Mutating an antibody against a bacterial YdgH/BhsA/McbA-like protein

The target was a bacterial YdgH/BhsA/McbA-like domain-containing protein.

Target sequence: MKNVKYIAAVLALSAISFGSMAATEVQSSSSPKVGVVSVTGADTLESLSTELSKKADKAGASSFRIISASGKNQLSGVAEIYN

Starting antibody Fv, with heavy (H:) and light (L:) chains each numbered sequentially: VH: EVQLQQSGAELVKPGASVKLSCTSSGFSFTESSMQWVKQRPEEGLEWIGRIIVAAGDTKYDPKFQGKATITVDTSSNTAYLQLNSLTSEDTALYYCTRDKEGDPGTLAYWGQGTLVTVSA VL: DIQMTQSPASLSASVGETVTITCRASGNIDNDVSWFQQKQGKSPQLLVYSASNLADGVPSRFSGSGSGTQYSLKINSLQPEDFGTYYCQHYSGNGGTFGGGTKLEIK

Computed backbone of the complex, before any changes:
């Protein structure tokens, strides 16, 4: 298994409004897990990821990793969050 | 079943400090945030701050910067609120609270409250 | 910084009536609002989260609604145990903000 690139996997997120930053999706993290966030009822994988990112930000986390996603027309997901 | 058990009432003199405790059970303590809320007699609820337990990271309402310090002891699943330089304005009921799993900021679990009375 | 303006500050109603309590946010809060009930001498109890989701064990006569900056808690067919004080709260990465409360008293 390859060594993970947890820091370099940053999407270029732009703050469209003042002070608005979303937590970054990562594929792995060496940081300790600080909690989990969950979303139900998302229409797409993109909106699922966006909503999980918003919850991670509310929790004070800087990144999140999706550990499960399920559903067909209504998606649910769970992500671990990291500082 | 999540339970938050708070320490008993405190009667303290102005200028002193007090340290309140909140012991949790039925939950993974290190995968949570613990939050504190103040309620003065005949007044509403005020958010004090929170700590991300696993990281030790704190955030406070500006009104409580320098007044309050939140810490944790993971070996005893206990969060603490220390209040410094006490005045009559600090006489209040203090609650610890914890988020609903998966939903940060949704304060689903509350301790019974600790009354702090600051009296000359 | 978001401020939550709750109204009315107090409300008198009879058992069986339907009441509505409102909270107005100073900016868009994207349904990040919770509602709490506090009975005399007790801890606050979560009723509604994410604007409209009923917390576990809360009777269905409670409902939350709203969007943007305006949110409401509705209590249908008031029961004797519903009298007390109600609070709204917004929570963001910057922490929580409570509304000023609404004291619901028996008429």
């Amino acid at each position: 298994m390859k060594n993970v690139k947890y820091i370099a996997a940053v999407l270029a997120l732009s703050a469209i409004s003042f002070g608005s930053m979303a937590a970054t999706e990562v594929q792995s993290s060496s940081s300790p897990k600080v909690g989990v966030v969950s979303v139900t009822g998302a229409d797409t994988l993109e909106s699922l990821s966006t909503e999980l990112s918003k919850k991670a930000d509310k929790a004070g986390a800087s990144s999140f990793r999706i550990i499960s996603a399920s559903g067909k027309n209504q998606l649910s997901g769970v992500a671990e969050i990291y500082n | 079943e999540v339970q938050l058990q708070q320490s008993g009432a405190e009667l303290v003199k102005p200028g002193a400090s007090v340290k309140l405790s909140c012991t949790s059970s039925g939950f993974s303590f290190t995968e949570s945030s613990m939050q504190w809320v103040k309620q003065r007699p005949e007044e509403g609820l005020e958010w004090i701050g929170r700590i991300i337990v696993a990281a030790g990271d704190t955030k406070y309402d500006p009104k409580f910067q320098g007044k309050a310090t939140i810490t944790v002891d993971t070996s005893s699943n206990t969060a603490y609120l220390q209040l410094n330089s006490l005045t009559s304005e600090d006489t209040a009921l203090y609650y610890c609270t914890r988020d609903k799993e998966g939903d940060p900021g949704t304060l689903a679990y509350w301790g019974q409250g600790t009354l702090v009375t600051v009296s000359a | 910084d978001i401020q939550m303006t709750q109204s009315p500050a107090s409300l008198s109603a009879s058992v069986g009536e339907t009441v509505t309590i409102t909270c107005r946010a100073s900016g868009n809060i994207d349904n990040d609002v919770s509602w709490f009930q506090q009975k005399q001498g007790k801890s606050p109890q979560l009723l509604v989260y994410s604007a409209s989701n009923l917390a576990d064990g809360v009777p269905s006569r409670f409902s939350g609604s709203g969007s943007g900056t305006q949110y409401s808690l509705k209590i249908n067919s008031l029961q004797p145990e519903d009298f007390g004080t109600y609070y709204c709260q917004h929570y963001s990465g910057n922490g929580g903000t409570f509304g000023g409360g609404t004291k619901l008293e028996i008429k």

Every structure and change in binding described here was predicted, not measured.

The first round tried H:Ala54→Glu + L:Tyr91→Phe. The alanine packed against the target's Val34, and the tyrosine grazed Lys58 (unprefixed residues belong to the target). In the prediction, the change seemed to hurt. Both new residues kept those contacts, so the cause was unclear, though a charge beside hydrophobic Val34 may have been costly.

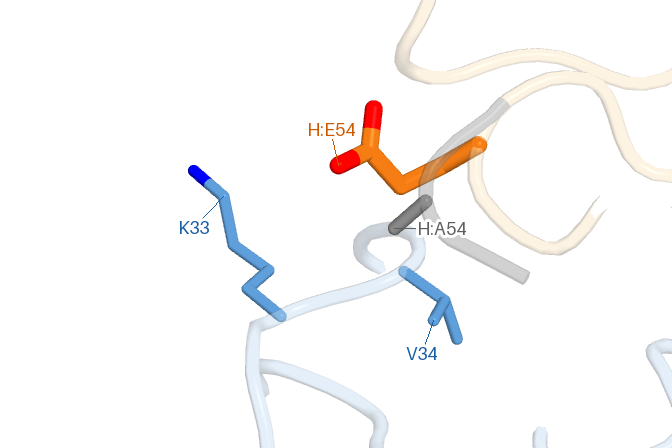
H:Ala54→Glu near Lys33 and Val34, with the old side chain gray, the new one orange and target residues blue. Only one of the repeated predictions is pictured each time, with dashes for its possible hydrogen bonds; the text follows the consensus of the predictions, so the two can differ.

Round two was H:Pro104→Leu, in the third heavy-chain loop. The proline lay against Val37, Lys55, Lys58 and Ala59, with a backbone hydrogen bond to Lys58. The substitution sharply reduced predicted affinity. No reliable pose emerged, suggesting that hydrophobicity alone was not enough here.

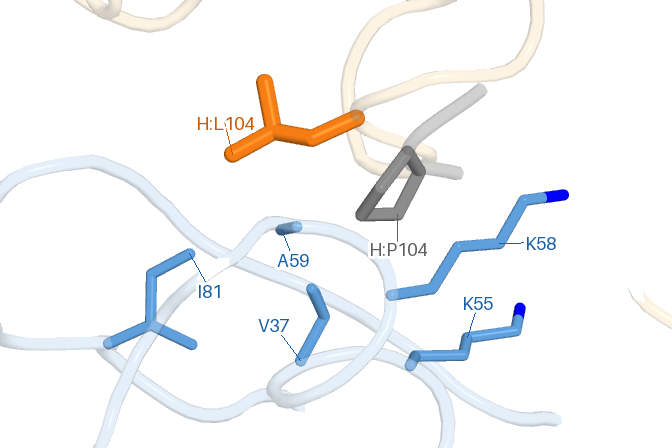
H:Pro104→Leu with Val37, Lys55, Lys58, Ala59 and Ile81.

Next came H:Asp103→Asn + L:Asp32→Asn. These aspartates formed salt bridges with Lys55 and Lys58, respectively, on a target helix. The modeling suggested much looser binding than the parent's, the parent being the best design so far. The complex could not be placed with confidence. Asparagine keeps aspartate's size but drops its charge, so the lysines probably needed at least one of these acids.

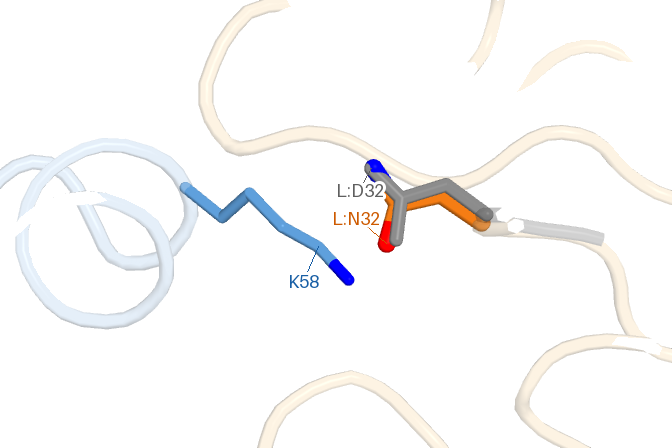
L:Asp32→Asn near Lys58, laid onto the parent's pose.

Round four combined H:Glu31→Asn + H:Ala55→Tyr. The glutamate made a salt bridge with Lys33, and the alanine rested on Asn83. Against the target, this variant was predicted to perform far worse than the parent. Its pose was uncertain, and the lost charge could not be separated from possible crowding by the ring.

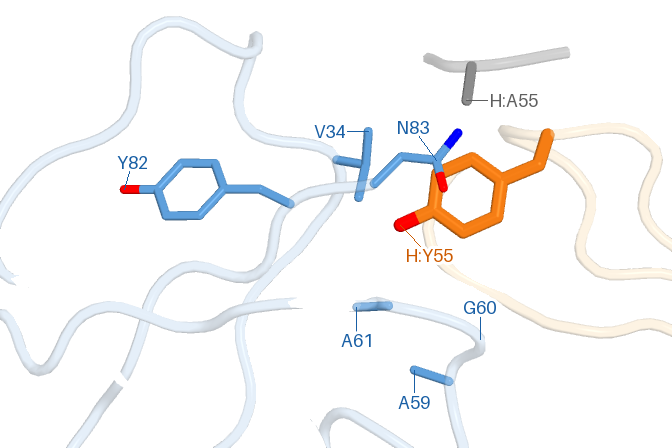
H:Ala55→Tyr with Val34, Ala59, Gly60 and Asn83.

In round five, H:Glu31→Asp + H:Pro104→Leu altered the partner of Lys33 and the proline lying between Val37 and the helix. Together they greatly weakened computed binding. Again there was no dependable pose. Leucine had done this alone, so we learned little about the aspartate.

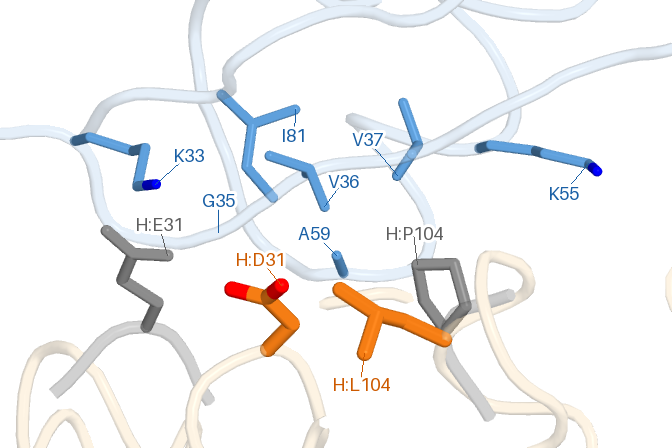
H:Glu31→Asp + H:Pro104→Leu with Lys33, Val36, Val37, Lys55 and Ala59.

Round six, H:Pro104→Ile, replaced the same contact with Val37 and the helix. With isoleucine, engagement was expected to be severely impaired. The new residue packed only on Ala59, and the hydrogen bond to Lys58 vanished. Nearby contacts shifted too, with H:Ile52 leaving Val34. The branched side chain apparently fitted this surface poorly.

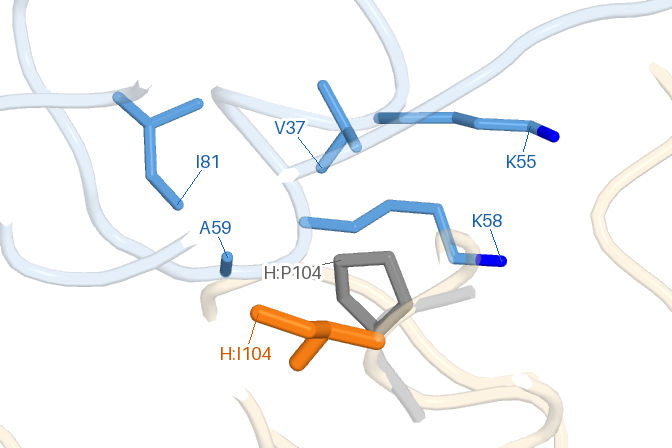
H:Pro104→Ile with Val37, Lys55, Lys58, Ala59 and Ile81.

Round seven brought L:Gly93→Val, in the third light-chain loop, where glycine barely reached Asp57 and Lys58. The change seemed to hurt modeled binding. Valine packed on both residues, but H:Pro104 lost its hydrogen bond to Lys58 and H:Ile52 moved from Val34 to Ala59. The local gain may have been outweighed by disturbance elsewhere.

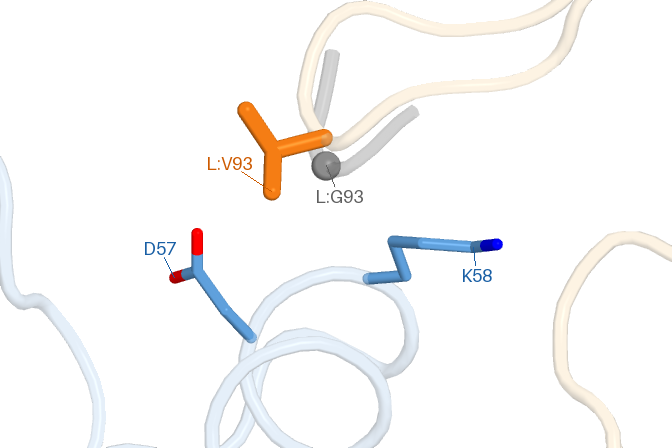
L:Gly93→Val beside Asp57 and Lys58.

Round eight paired H:Ala54→Leu + H:Gly102→Glu. The alanine touched Val34, while the glycine made a backbone-to-backbone hydrogen bond with Ser38 on a target strand. The substitutions cut predicted affinity steeply. Leucine stayed on Val34, but the glutamate traded Ser38 for a backbone hydrogen bond to Lys55. The Lys33 salt bridge broke, and L:Asp30 came close to the like-charged Glu51. Either larger side chain could have pushed the interface out of register.

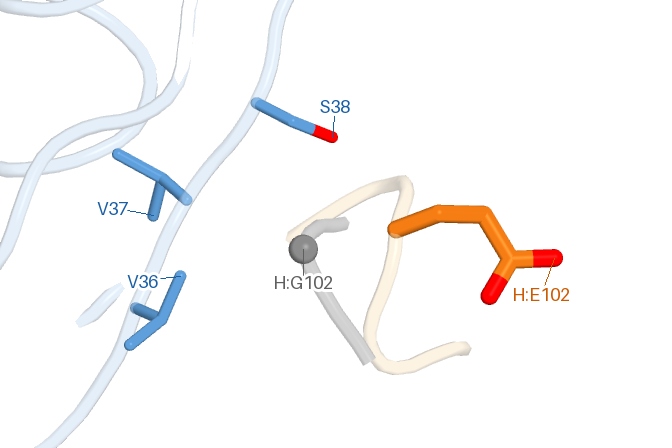
H:Gly102→Glu beside Val36, Val37 and Ser38.

In round nine, H:Gly102→Pro + H:Asp103→Tyr changed the neighbors that held Ser38 and Lys55. The calculation pointed to far looser binding than the parent's and gave no trustworthy pose. Proline restricts the backbone and lacks an amide hydrogen, while tyrosine lacks the charge, so both interactions were plausibly lost.

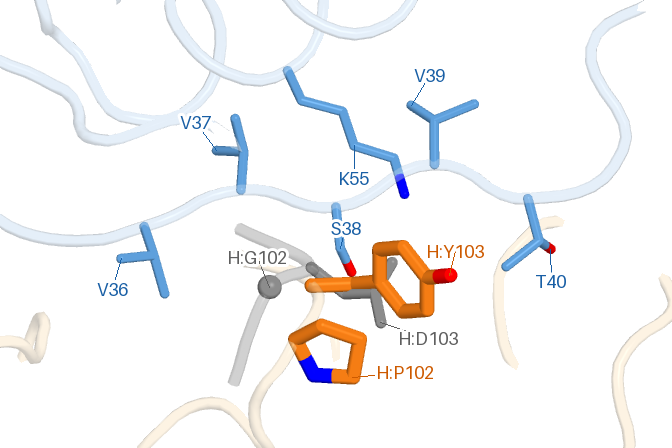
H:Gly102→Pro + H:Asp103→Tyr near Ser38 and Lys55, laid onto the parent's pose.

Round ten tested H:Thr30→Ser + H:Pro104→Ala. The threonine brushed Lys33 and Val34, and the proline packed on Val37 and the helix. The variant was predicted to fall far short of the parent. Serine made no lasting contact, and alanine retained only Ala59. A methyl group was probably too small for this site, although the serine may have contributed.

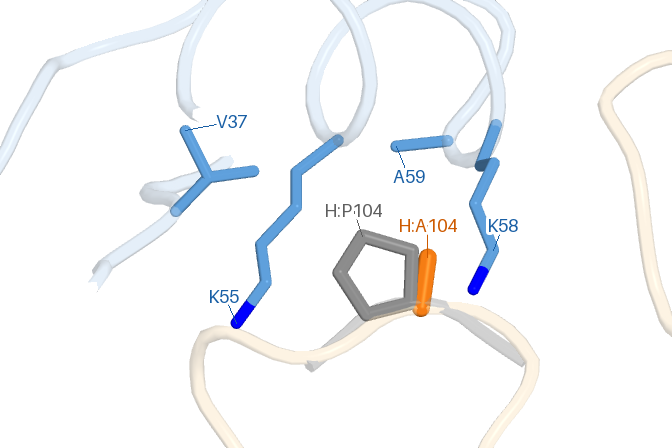
H:Pro104→Ala with Val37, Lys55, Lys58 and Ala59.

Round eleven was H:Glu31→Val + L:Gly93→Ser, replacing the salt bridge partner of Lys33 and the glycine near Asp57 and Lys58. The pair left predicted binding about unchanged. Valine merely skimmed Lys33 through Val36, while serine packed on Asp57. Either that salt bridge was dispensable or the serine compensated for it.

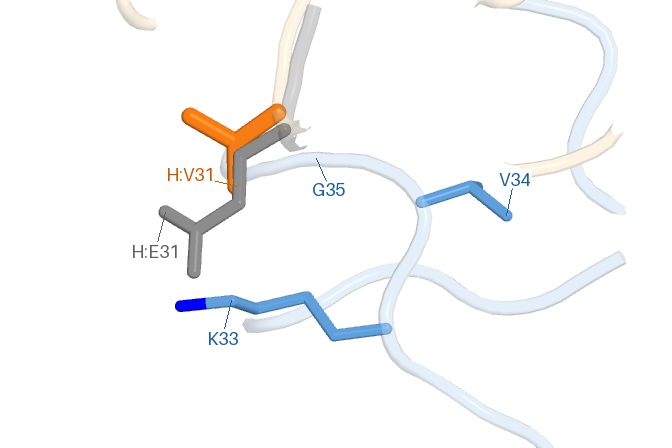
H:Glu31→Val beside Lys33, Val34 and Gly35.

Round twelve, H:Asp103→Ala, changed just the residue paired with Lys55. With alanine there, engagement was expected to be badly impaired. The prediction did not settle on a convincing pose. This isolated the aspartate's importance, most likely as an acid facing the lysine-rich helix, in keeping with the asparagine and tyrosine variants.

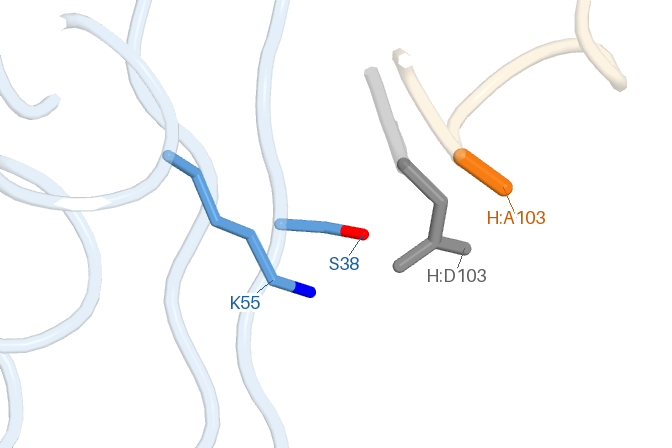
H:Asp103→Ala near Ser38 and Lys55, laid onto the parent's pose.

Round thirteen tried L:Asp32→Val + L:Ser92→Asp. The aspartate packed on Lys58 and formed a salt bridge with it, whereas the serine only grazed it. The change seemed to hurt predicted binding a great deal. The binding mode was unresolved, but evidently an acid at L:92 could not simply stand in for one at L:32.

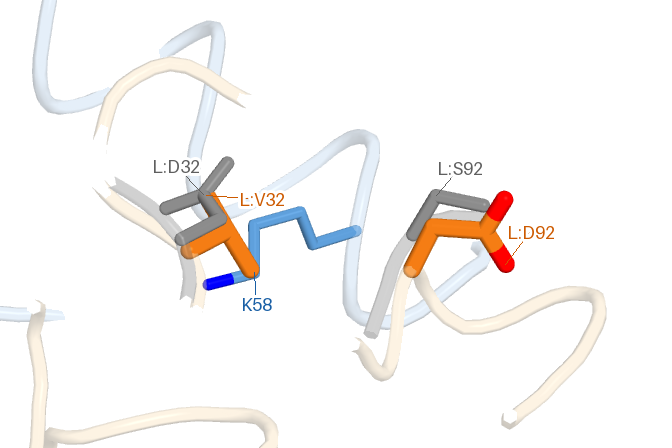
L:Asp32→Val + L:Ser92→Asp near Lys58, laid onto the parent's pose.

Round fourteen combined H:Glu31→Asp + L:Asn94→Lys. The glutamate packed and paired with Lys33, and the asparagine had no steady target contact. The substitutions enhanced predicted affinity, and both were carried forward as the new parent. The shorter acid kept the salt bridge, the lysine made no persistent contact, and H:Asp57 gained a hydrogen bond to Asn83. The antibody may have seated itself better, but neither mutation could be credited alone.

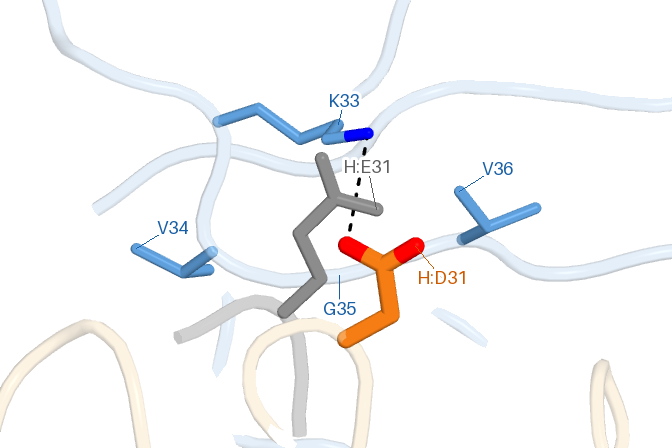
H:Glu31→Asp with Lys33, Val34, Gly35 and Val36.

Round fifteen applied L:Asp32→Glu to an acid that packed and paired with Lys58. The modeled complex suggested looser binding than the new parent's. Glutamate only glanced off Lys54 and Lys58. Since the charge was the same, the extra methylene probably misplaced the carboxylate.

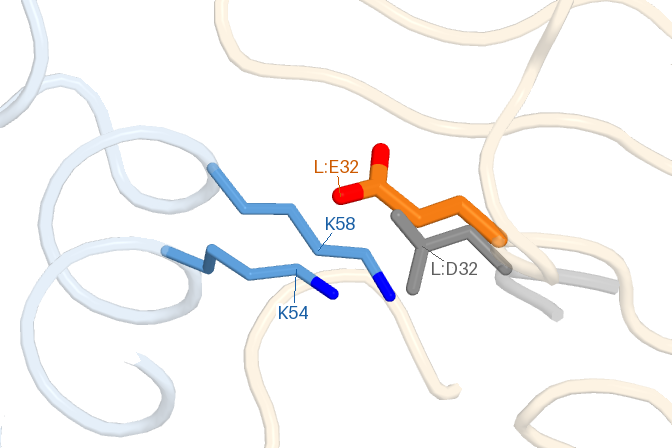
L:Asp32→Glu with Lys54 and Lys58.

In round sixteen, L:Ser92→Trp replaced a residue in faint contact with Lys58. The variant was computed to perform far worse than the parent. Tryptophan hardly touched Lys58 either. L:Gly93 gained a backbone hydrogen bond to that lysine, while H:Asp57 lost its bond to Asn83. The bulk may have shifted the complex without adding useful packing.

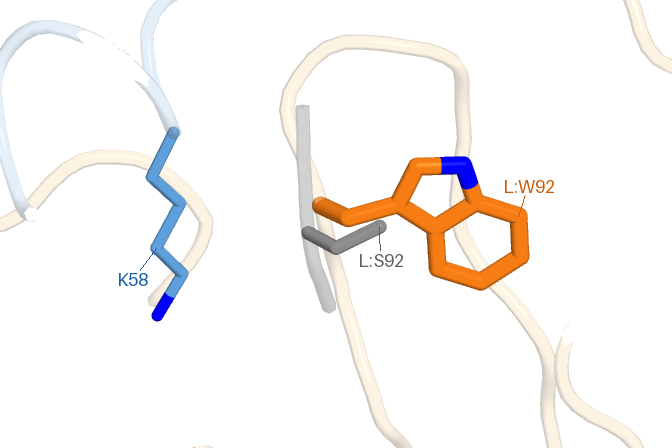
L:Ser92→Trp near Lys58.

Round seventeen was H:Pro104→Phe, at the proline that still touched Val37, Lys55, Lys58 and Ala59. It strengthened predicted binding and joined the parent. Phenylalanine packed on Val37, Ala59 and now Ile81, keeping the backbone hydrogen bond to Lys58. H:Asp31 gained packing and a backbone hydrogen bond with Val36, and H:Ile52 reached Ala59. The salt bridges were rearranged, with H:Asp103 moving from Lys55 to Lys58 and L:Asp32 from Lys58 to Lys54. The flat ring may have filled a hydrophobic patch that leucine, isoleucine and alanine fitted poorly, although those were tried on the earlier parent.

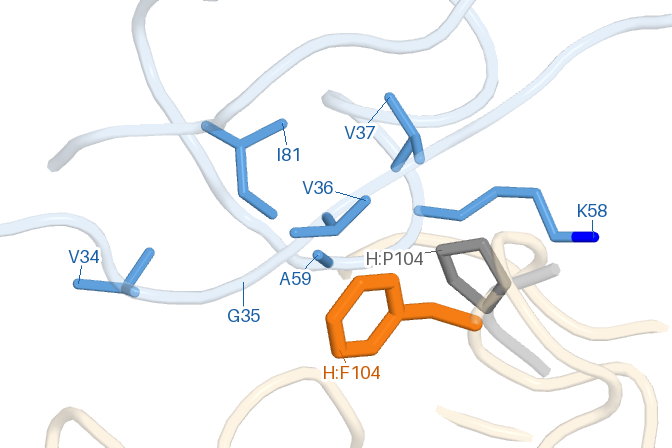
H:Pro104→Phe with Val36, Val37, Lys58, Ala59 and Ile81.

Round eighteen tried L:Gly93→Tyr, where glycine now lightly touched Asp57, Lys58 and Gly60. With tyrosine, engagement was expected to be roughly preserved, and the parent stayed. The ring packed on Gly60, apparently an edge contact that added little.

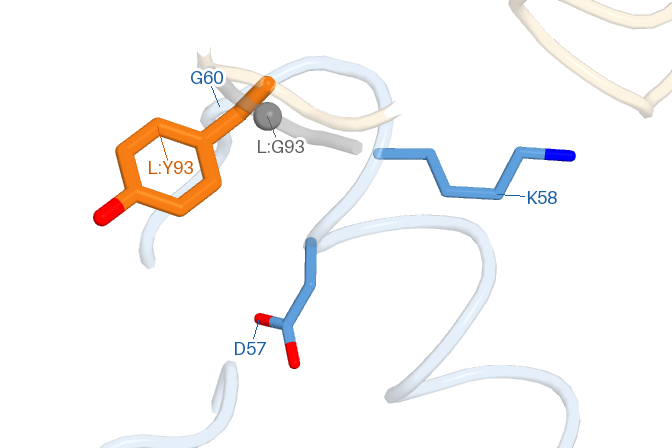
L:Gly93→Tyr with Asp57, Lys58 and Gly60.

The best design overall was the round seventeen variant, carrying H:Glu31→Asp + H:Pro104→Phe + L:Asn94→Lys. It had a confidently modeled interface and was predicted to bind far better than the starting antibody.

Final sequence: VH: EVQLQQSGAELVKPGASVKLSCTSSGFSFTDSSMQWVKQRPEEGLEWIGRIIVAAGDTKYDPKFQGKATITVDTSSNTAYLQLNSLTSEDTALYYCTRDKEGDFGTLAYWGQGTLVTVSA VL: DIQMTQSPASLSASVGETVTITCRASGNIDNDVSWFQQKQGKSPQLLVYSASNLADGVPSRFSGSGSGTQYSLKINSLQPEDFGTYYCQHYSGKGGTFGGGTKLEIK

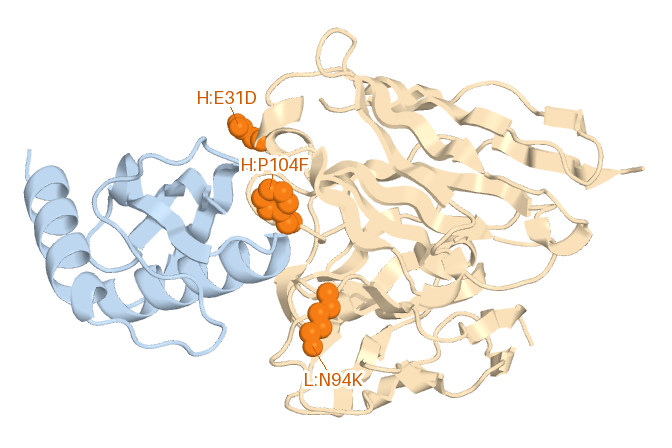
The whole final complex, with the target pale blue, the antibody pale orange and side chains that differ from the start as orange spheres.

So what did this target want? The predictions favored a hydrophobic center flanked by well-placed acids. At the center, phenylalanine at H:104 covered Val37, Ala59 and Ile81. Proline was workable there, whereas variants with leucine, isoleucine or alanine fared much worse. Facing the helix lysines, the predictions favored aspartate at H:103 and L:32, with even glutamate a poorer fit at L:32. The unmutated L:Asp30 also paired with Lys54.

Along the strand, the favored design kept H:Gly102 backbone-bonded to Ser38, and H:Asp31 bonded to Val36 and paired with Lys33, though that charge seemed less essential. H:Ile52, H:Ala54 and H:Ala55 covered Val34, and H:Asp57 reached Asn83. Every variant that enlarged H:54, H:55 or H:102 lost ground, although each carried a second mutation. At the rim, L:93 accepted tyrosine, and serine within a pair, without clear gain. The predictions argued against valine there, against tryptophan at L:92, and against stripping the acids that faced the helix.